# A nanobody against a PqqD family protein

The target is a PqqD family protein from Porphyromonas.

Target sequence: MRVKDNLSLRKIADEYIMIADVGDHLDYTKAIGLNETAVYLIESVQGKEFDAELWAKLLTERYEVSYEEALADVAKLIDKLREVGILE

Starting nanobody, numbered sequentially along its chain: EVQLVESGGGQVETGGSLRLSCQASGSSSRLYRMAWFRQRPGKEREFVATILRGRDTTTYGSSVKGRFTISRDNAKSTVYLQMNSLKPEDTAVYYCYADSVIFSSWGQGTQVTVSS

Folding the sequences together gives this model.
Amino acid sequence: MRVKDNLSLRKIADEYIMIADVGDHLDYTKAIGLNETAVYLIESVQGKEFDAELWAKLLTERYEVSYEEALADVAKLIDKLREVGILE
Amino acid sequence: EVQLVESGGGQVETGGSLRLSCQASGSSSRLYRMAWFRQRPGKEREFVATILRGRDTTTYGSSVKGRFTISRDNAKSTVYLQMNSLKPEDTAVYYCYADSVIFSSWGQGTQVTVSS
């Protein structure tokens, strides 16, 4: 899987908004709110093919979490990103 | 989903100290990062400090570095902000923040007032 190249990431306080296709999430494109932990994962795969195992491994390297726990959390993020059309 | 409850706010004189606490409670979401933010009168909310789960990696806003210390007690699911050498400019509502991979949670805020 891959993150689409035509997305804009905007920071508001300690939260981020990612907008597909237009860069204006208030018009007609569904936008997604992301926190800094999710953005850490997304930025790790800029322009790359990736899988859930890559993200789970990154979480275990940065945080005190087991691989099994990290994989479950990553699966939820992937589902959310697919639902709003961020992944291709 | 996680509820965050702040405590320890109050009024203190310039040069004084306060310790804020934030206890996380709720179902089972893993909290990857906890942080403190503040909103000074008439200003936008600003970053104060953050701490990562289990690694004790910390980062501070430039206006508080060297005076404030963030810490956590994993057994109690609690994060602390030790505020020393307080200045009138530190007067603000302080907010606890935590995130999982897909959720973010904010506390209701606690007022800190530093008098001259």

All structures and changes in binding described here are computed, and none is measured.

## The CDR1 and CDR3 contacts

What does Tyr32Trp, in the binder's CDR1, do to binding?

Prediction: The candidate is expected to be a much weaker binder. Tyr32 lies against the target's Thr37, Leu59, Tyr63, Val65 and Asp73, and hydrogen-bonds to Asp73. With tryptophan, no reliable complex emerges. The larger ring, which lacks a hydroxyl, probably fits this site poorly.

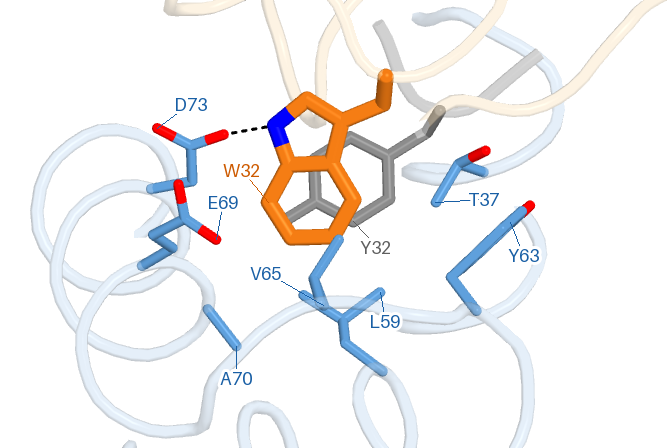
Tyr32Trp near target Thr37, Leu59, Tyr63 and Asp73, with the old side chain gray, the new one orange and target residues blue. Only one of the repeated predictions is pictured each time, with dashes for its possible hydrogen bonds; the text follows the consensus of the predictions, so the two can differ.

How does Phe103Gly, in CDR3, compare with the start?

Prediction: A stronger binder is expected, and it becomes the working design. Both residues hydrogen-bond to the target's Asn35 through their backbone, so the ring is not needed for that bond. The contacts do not explain the gain.

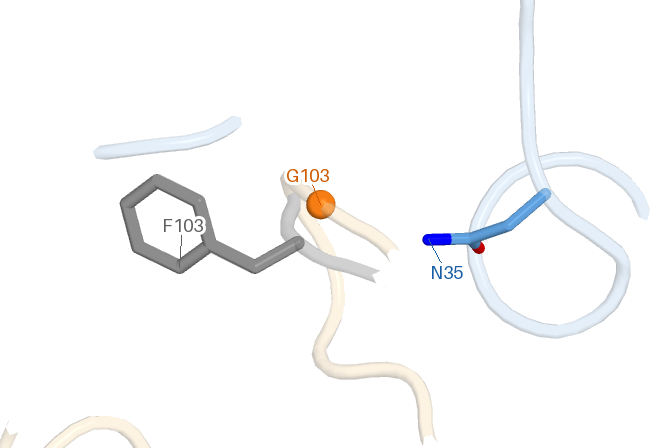
Phe103Gly beside target Asn35.

What follows from Tyr32Phe/Ile102Met/Ser104Gln, spanning CDR1 and CDR3?

Prediction: Binding is expected to be much weaker, and no dependable pose is found. In the working design, Ile102 contacts the target's Lys76, Leu77 and Lys80, and Ser104 hydrogen-bonds to Asn35. Phenylalanine at binder position 32 lacks the hydroxyl that can bond to Asp73, a plausible cause, but the three replacements cannot be separated.

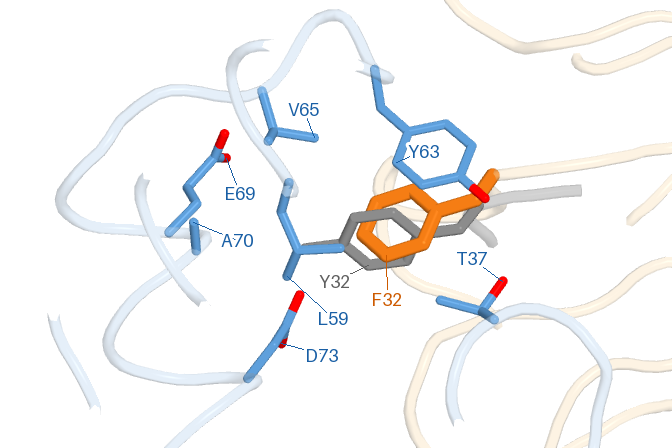
Tyr32Phe among target Thr37, Leu59, Tyr63 and Asp73.

What is the effect of Asp99Gly in CDR3?

Prediction: The candidate is expected to bind about as well, and the working design stays. Asp99 rests on the target's Asn35 and hydrogen-bonds to Thr37, whereas glycine only grazes Asn35. The binder's Val101 also loses contact with target Leu59. Aspartate apparently contributes little overall here.

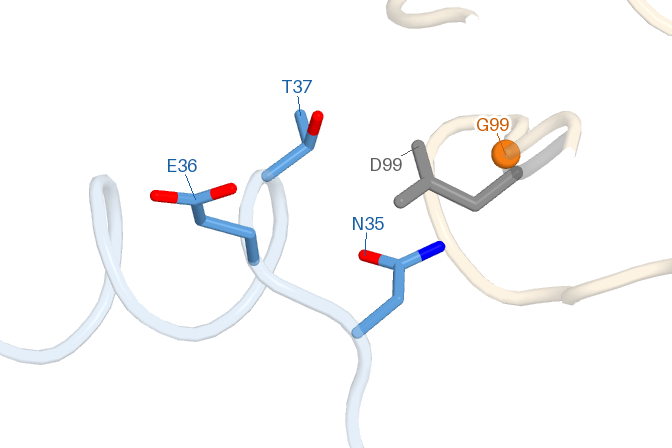
Asp99Gly near target Asn35, Glu36 and Thr37.

How does Gly103His, also in CDR3, fare?

Prediction: No real change in binding is expected, so glycine stays. The backbone bond to the target's Asn35 persists, while binder Ile102 gains packing on Lys80 and binder Val101 loses Leu59. Since histidine is tolerated, size alone is unlikely to explain glycine's advantage over phenylalanine.

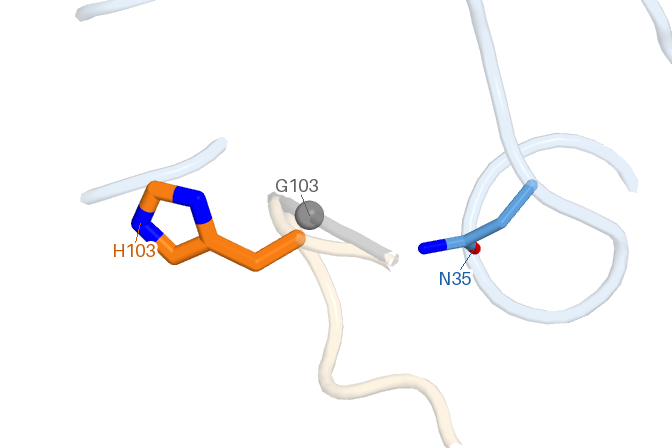
Gly103His beside target Asn35.

## Across the three CDRs

What does Arg30Phe/Gly54Phe/Ile102Arg, one replacement in each CDR, do?

Prediction: This is expected to be a far weaker binder, with no trustworthy complex. Arg30 forms salt bridges with the target's Glu69 and Asp73, which phenylalanine cannot make. Gly54 only brushes target Glu64, and Ile102 lies by Lys76, Leu77 and Lys80, where arginine would bring like charges together. Any of the replacements could contribute.

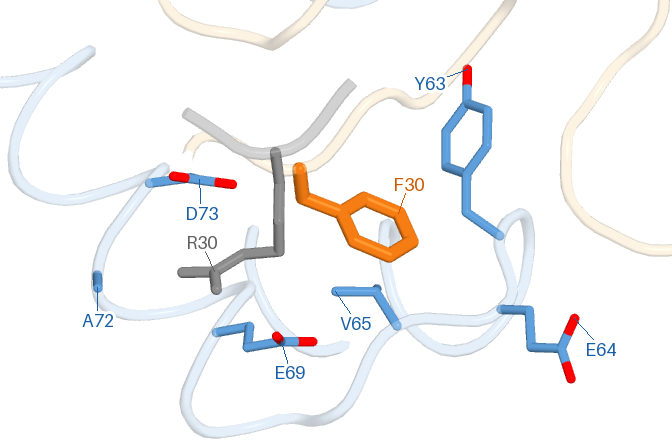
Arg30Phe near target Glu69, Ala72 and Asp73.

What comes of Arg55Lys/Val101Ile/Ile102Ala, in CDR2 and CDR3?

Prediction: The candidate is expected to be a stronger binder and becomes the working design. Lys55 lies against the target's Tyr63, where Arg55 has no lasting contact. Ile101 keeps valine's partners, Leu59, Asp73 and Leu77, and may fill that largely nonpolar patch better. Ala102 gives up target Lys76 but keeps Leu77 and the backbone bond to Lys80. The binder's Asp99 loses its bond to Thr37. The gain belongs to the three replacements together.

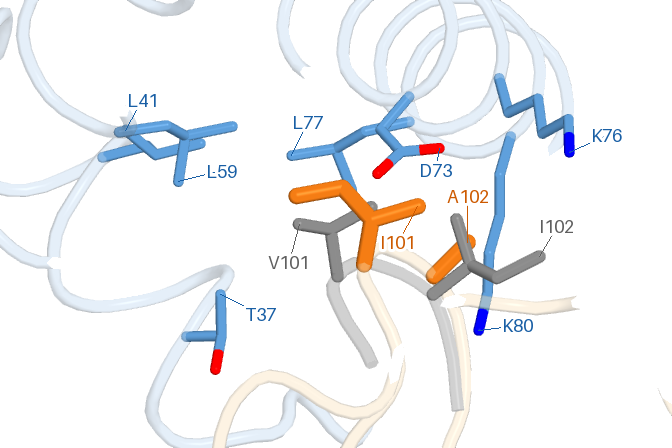
Val101Ile/Ile102Ala near target Leu59, Asp73, Lys76, Leu77 and Lys80.

How does Tyr32Asp, in CDR1, affect binding?

Prediction: Much weaker binding is expected, and the candidate has no reliable pose. Aspartate removes the ring that sits against the target's Thr37, Leu59 and Tyr63, and would put a negative charge near Asp73. Together with the tryptophan result, this suggests that both tyrosine's shape and its chemistry matter.

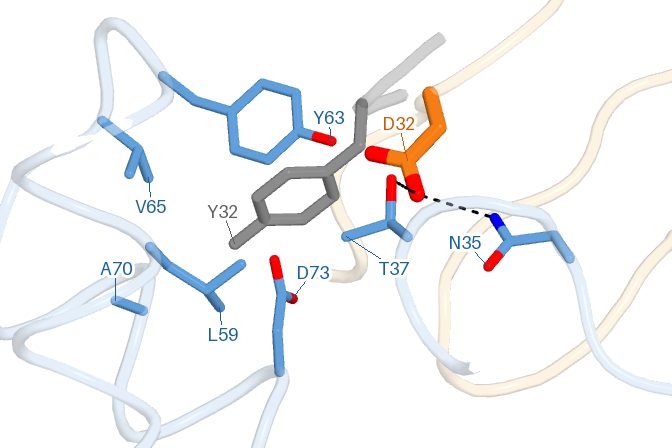
Tyr32Asp among target Thr37, Leu59, Tyr63 and Asp73.

## CDR3 along target Asn35 and Lys80

What happens with Asp99Tyr?

Prediction: The candidate is expected to be a much weaker binder. Asp99 now contacts only the target's Asn35, and tyrosine adds packing and a hydrogen bond at Thr37. Binder Ser29 and Ile101 also gain contacts. However, binder Arg30 loses its salt bridge to Glu69, Arg33 its packing on Glu36, and Leu52 its contact with Arg62. The bulky ring may shift the binder at a cost that outweighs the additions.

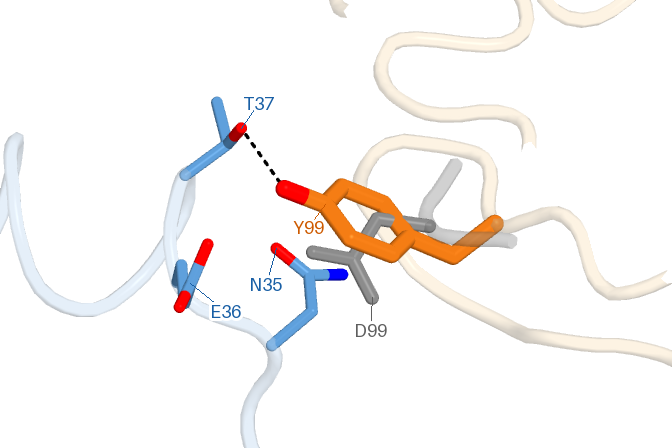
Asp99Tyr near target Asn35, Glu36 and Thr37.

What does Ala102Val do to binding?

Prediction: An equally strong binder, more or less, is expected, and alanine stays. Valine extends the packing from the target's Leu77 to Lys76 and Lys80 while keeping the backbone bond to Lys80. Extra contact with these flexible lysines seems to be worth little.

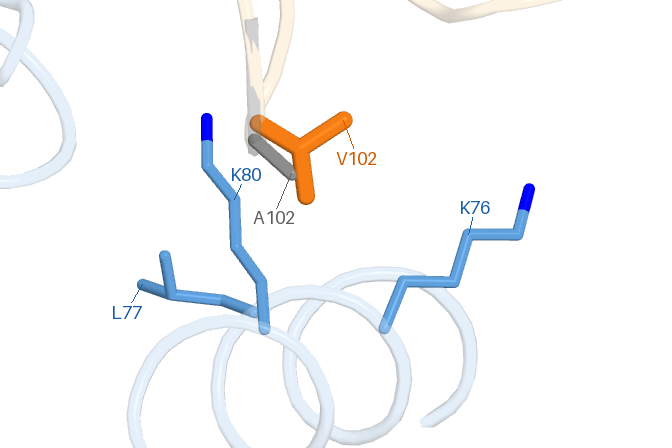
Ala102Val beside target Lys76, Leu77 and Lys80.

How does Asp99Glu compare with the working design?

Prediction: It is expected to be a stronger binder and is carried forward. Glutamate keeps the contact with the target's Asn35, adds Glu36, and hydrogen-bonds to the backbones of Glu36 and Thr37 and to the Thr37 side chain. These two residues begin a helix, where free backbone NH groups suit a carboxylate. One extra methylene probably provides the reach that aspartate lacks.

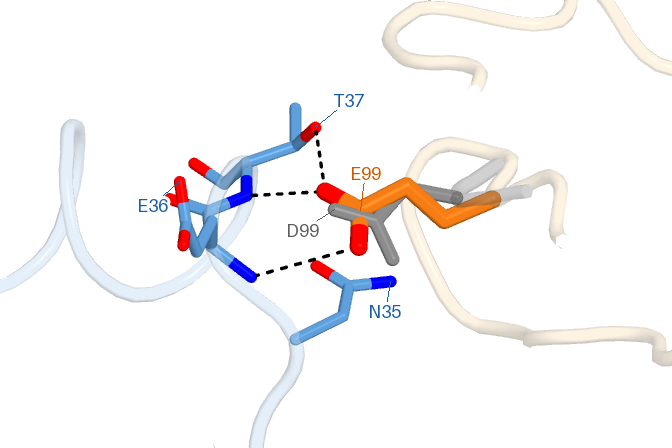
Asp99Glu near target Asn35, Glu36 and Thr37.

## CDR2 and the flanks of CDR3

What is the effect of Arg53Tyr in CDR2?

Prediction: A weaker binder is expected, so arginine stays. Arg53 lies along the target's Tyr63 and Glu64 and bonds to the Glu64 backbone through both its main chain and its side chain. Tyrosine keeps only the main-chain bond, and a new contact between binder Arg30 and target Val65 apparently does not compensate.

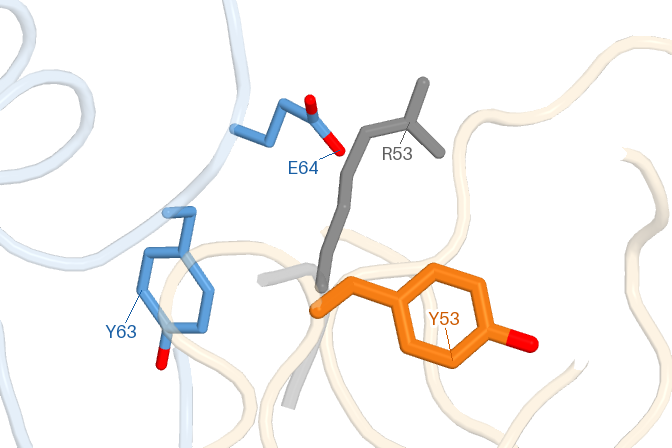
Arg53Tyr beside target Tyr63 and Glu64.

What follows from Tyr97Arg, at the start of CDR3?

Prediction: This candidate is expected to bind more weakly. Tyr97 hardly reaches the target's Asn35, while arginine forms a salt bridge with Glu15. The binder's Glu99, though, loses its packing on Glu36 and its bonds to Thr37. The nearby positive charge may draw Glu99 away from a more valuable site.

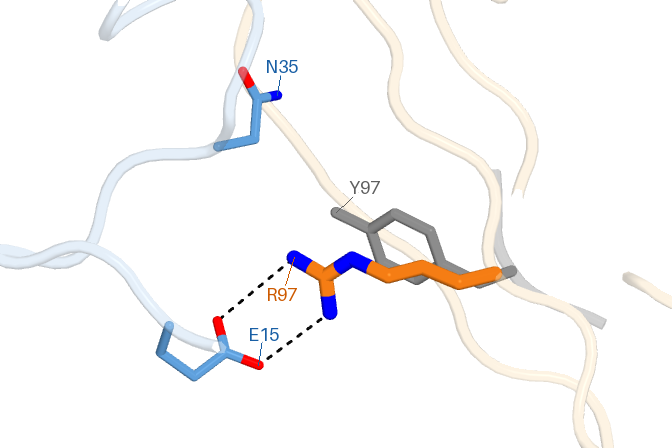
Tyr97Arg near target Glu15 and Asn35.

How does Ser104His, at the other end of CDR3, fare?

Prediction: Binding is expected to stay much the same, and serine is kept. Ser104 only skims the target's Asn35 in the working design, and histidine makes no lasting contact. The position appears peripheral.

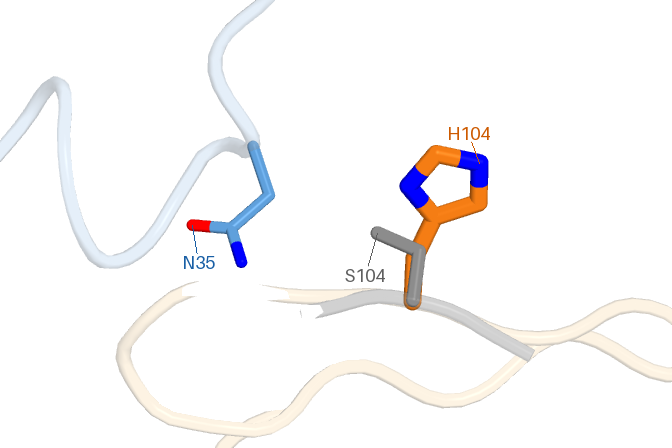
Ser104His near target Asn35.

## Around target Glu36, Tyr63 and Lys80

What does Glu99Leu do in CDR3?

Prediction: A much weaker binder is expected. Leucine still lies against the target's Asn35 and Glu36, but its side chain cannot make glutamate's hydrogen bonds. Binder Arg30, Tyr32 and Arg53 gain some packing, while Tyr32 loses Thr37, Leu52 loses Arg62 and framework Phe37 loses Asp14. Given that glycine can stand in for aspartate, the damage may come from nonpolar bulk at a polar site as well as from the missing bonds.

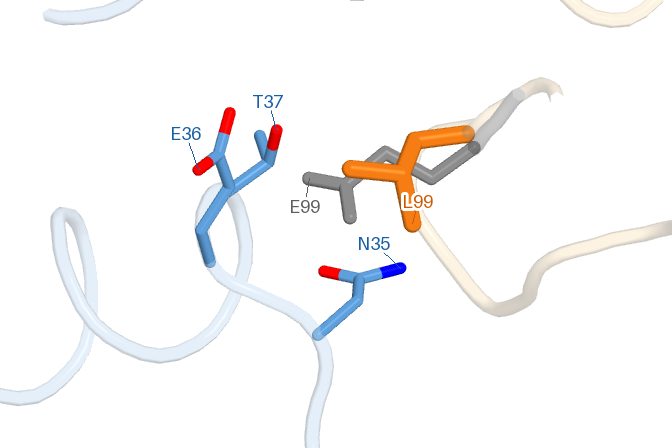
Glu99Leu near target Asn35, Glu36 and Thr37.

How does Ala102Ser, in the same loop, affect binding?

Prediction: The candidate is expected to be neither stronger nor weaker to any real degree, so alanine remains. Both residues make the backbone bond to the target's Lys80, now this position's only steady contact. As with valine, the side chain seems to matter little.

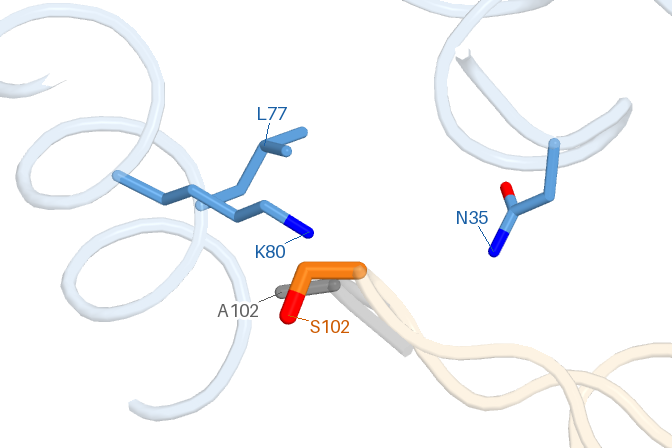
Ala102Ser near target Leu77 and Lys80.

What comes of Arg33Lys/Arg53Asn/Gly54Ile, in CDR1 and CDR2?

Prediction: Far weaker binding is expected. Lys33 keeps the salt bridge to the target's Glu36 but not the packing, and Asn53 keeps only the main-chain bond to Glu64. Ile54 settles on target Arg62 and Tyr63, perhaps displacing binder Leu52, which loses both. Binder Phe37 also loses Asp14, although Tyr32, Lys55 and Ile101 gain contacts. No single replacement can be assigned the loss.

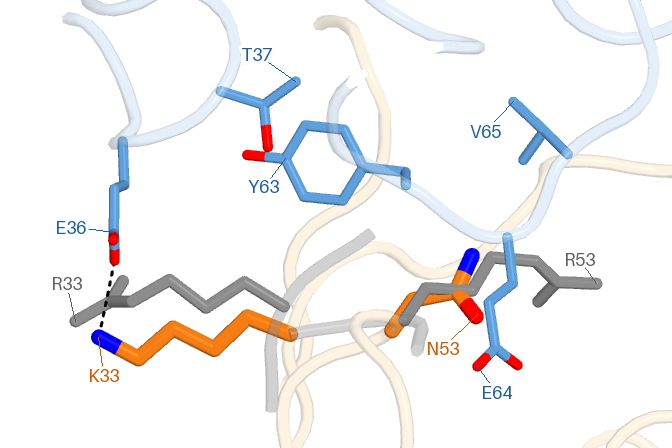
Arg33Lys/Arg53Asn near target Glu36, Thr37, Tyr63 and Glu64.

What happens with Arg33Tyr in CDR1?

Prediction: The candidate is expected to be a much weaker binder. Tyrosine still rests on the target's Glu36 but cannot form arginine's salt bridge, and the binder's Glu99 loses a hydrogen bond to Thr37. Positive charge here probably matters, and it may also ease the approach of Glu99 to the acidic Glu36.

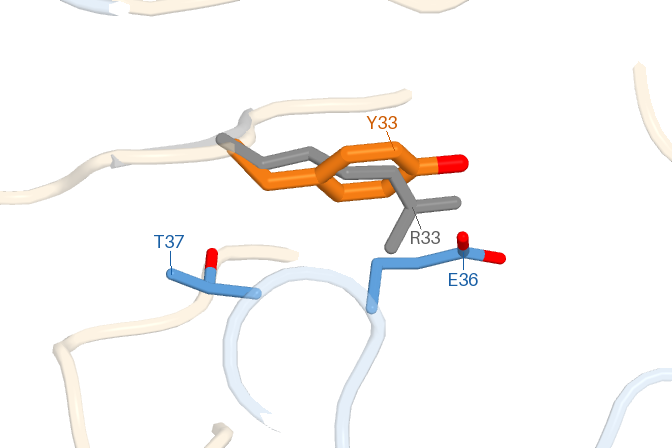
Arg33Tyr beside target Glu36 and Thr37.

## What this target wants

The best design carries Arg55Lys/Asp99Glu/Val101Ile/Ile102Ala/Phe103Gly. It is expected to be a much stronger binder than the start, and its interface is modelled with confidence.

Best design: EVQLVESGGGQVETGGSLRLSCQASGSSSRLYRMAWFRQRPGKEREFVATILRGKDTTTYGSSVKGRFTISRDNAKSTVYLQMNSLKPEDTAVYYCYAESIAGSSWGQGTQVTVSS

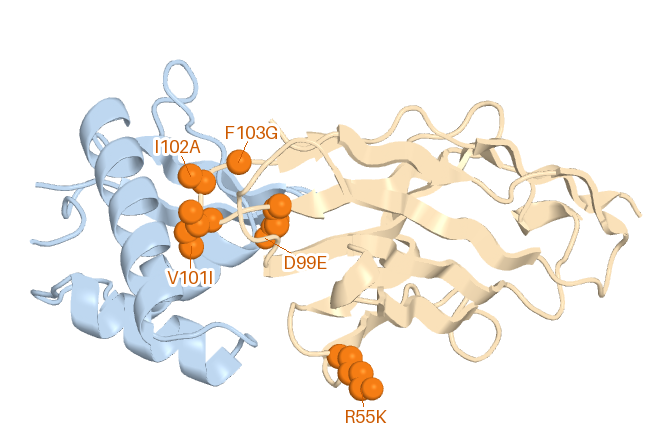
The whole final complex, with the target pale blue, the binder pale orange and the side chains that differ from the start as orange spheres.

The predictions favor tyrosine at binder position 32, with its ring against the target's Thr37, Leu59 and Tyr63 and a hydrogen bond to Asp73. They favor glutamate at position 99 to bond with the helix start at target Glu36 and Thr37. Arginine is preferred at position 33 for the salt bridge to Glu36, and at position 53 for contact with Tyr63 and the Glu64 backbone.

The best design also pairs binder Arg30 with Glu69 and Asp73, places Ile101 on Leu59 and Leu77, and rests Leu52 on Arg62 and Tyr63, though none of these is tested alone. Binder positions 100, 102 and 103 bond through their backbones. Alanine, valine or serine suits 102, and glycine or histidine suits 103.

The predictions disfavor tryptophan or aspartate at binder position 32, tyrosine at 33 or 53, tyrosine or leucine at 99, and arginine at 97. They also argue against adding a contact at the expense of the existing salt bridges and hydrogen bonds around target Glu36, Thr37 and Glu69.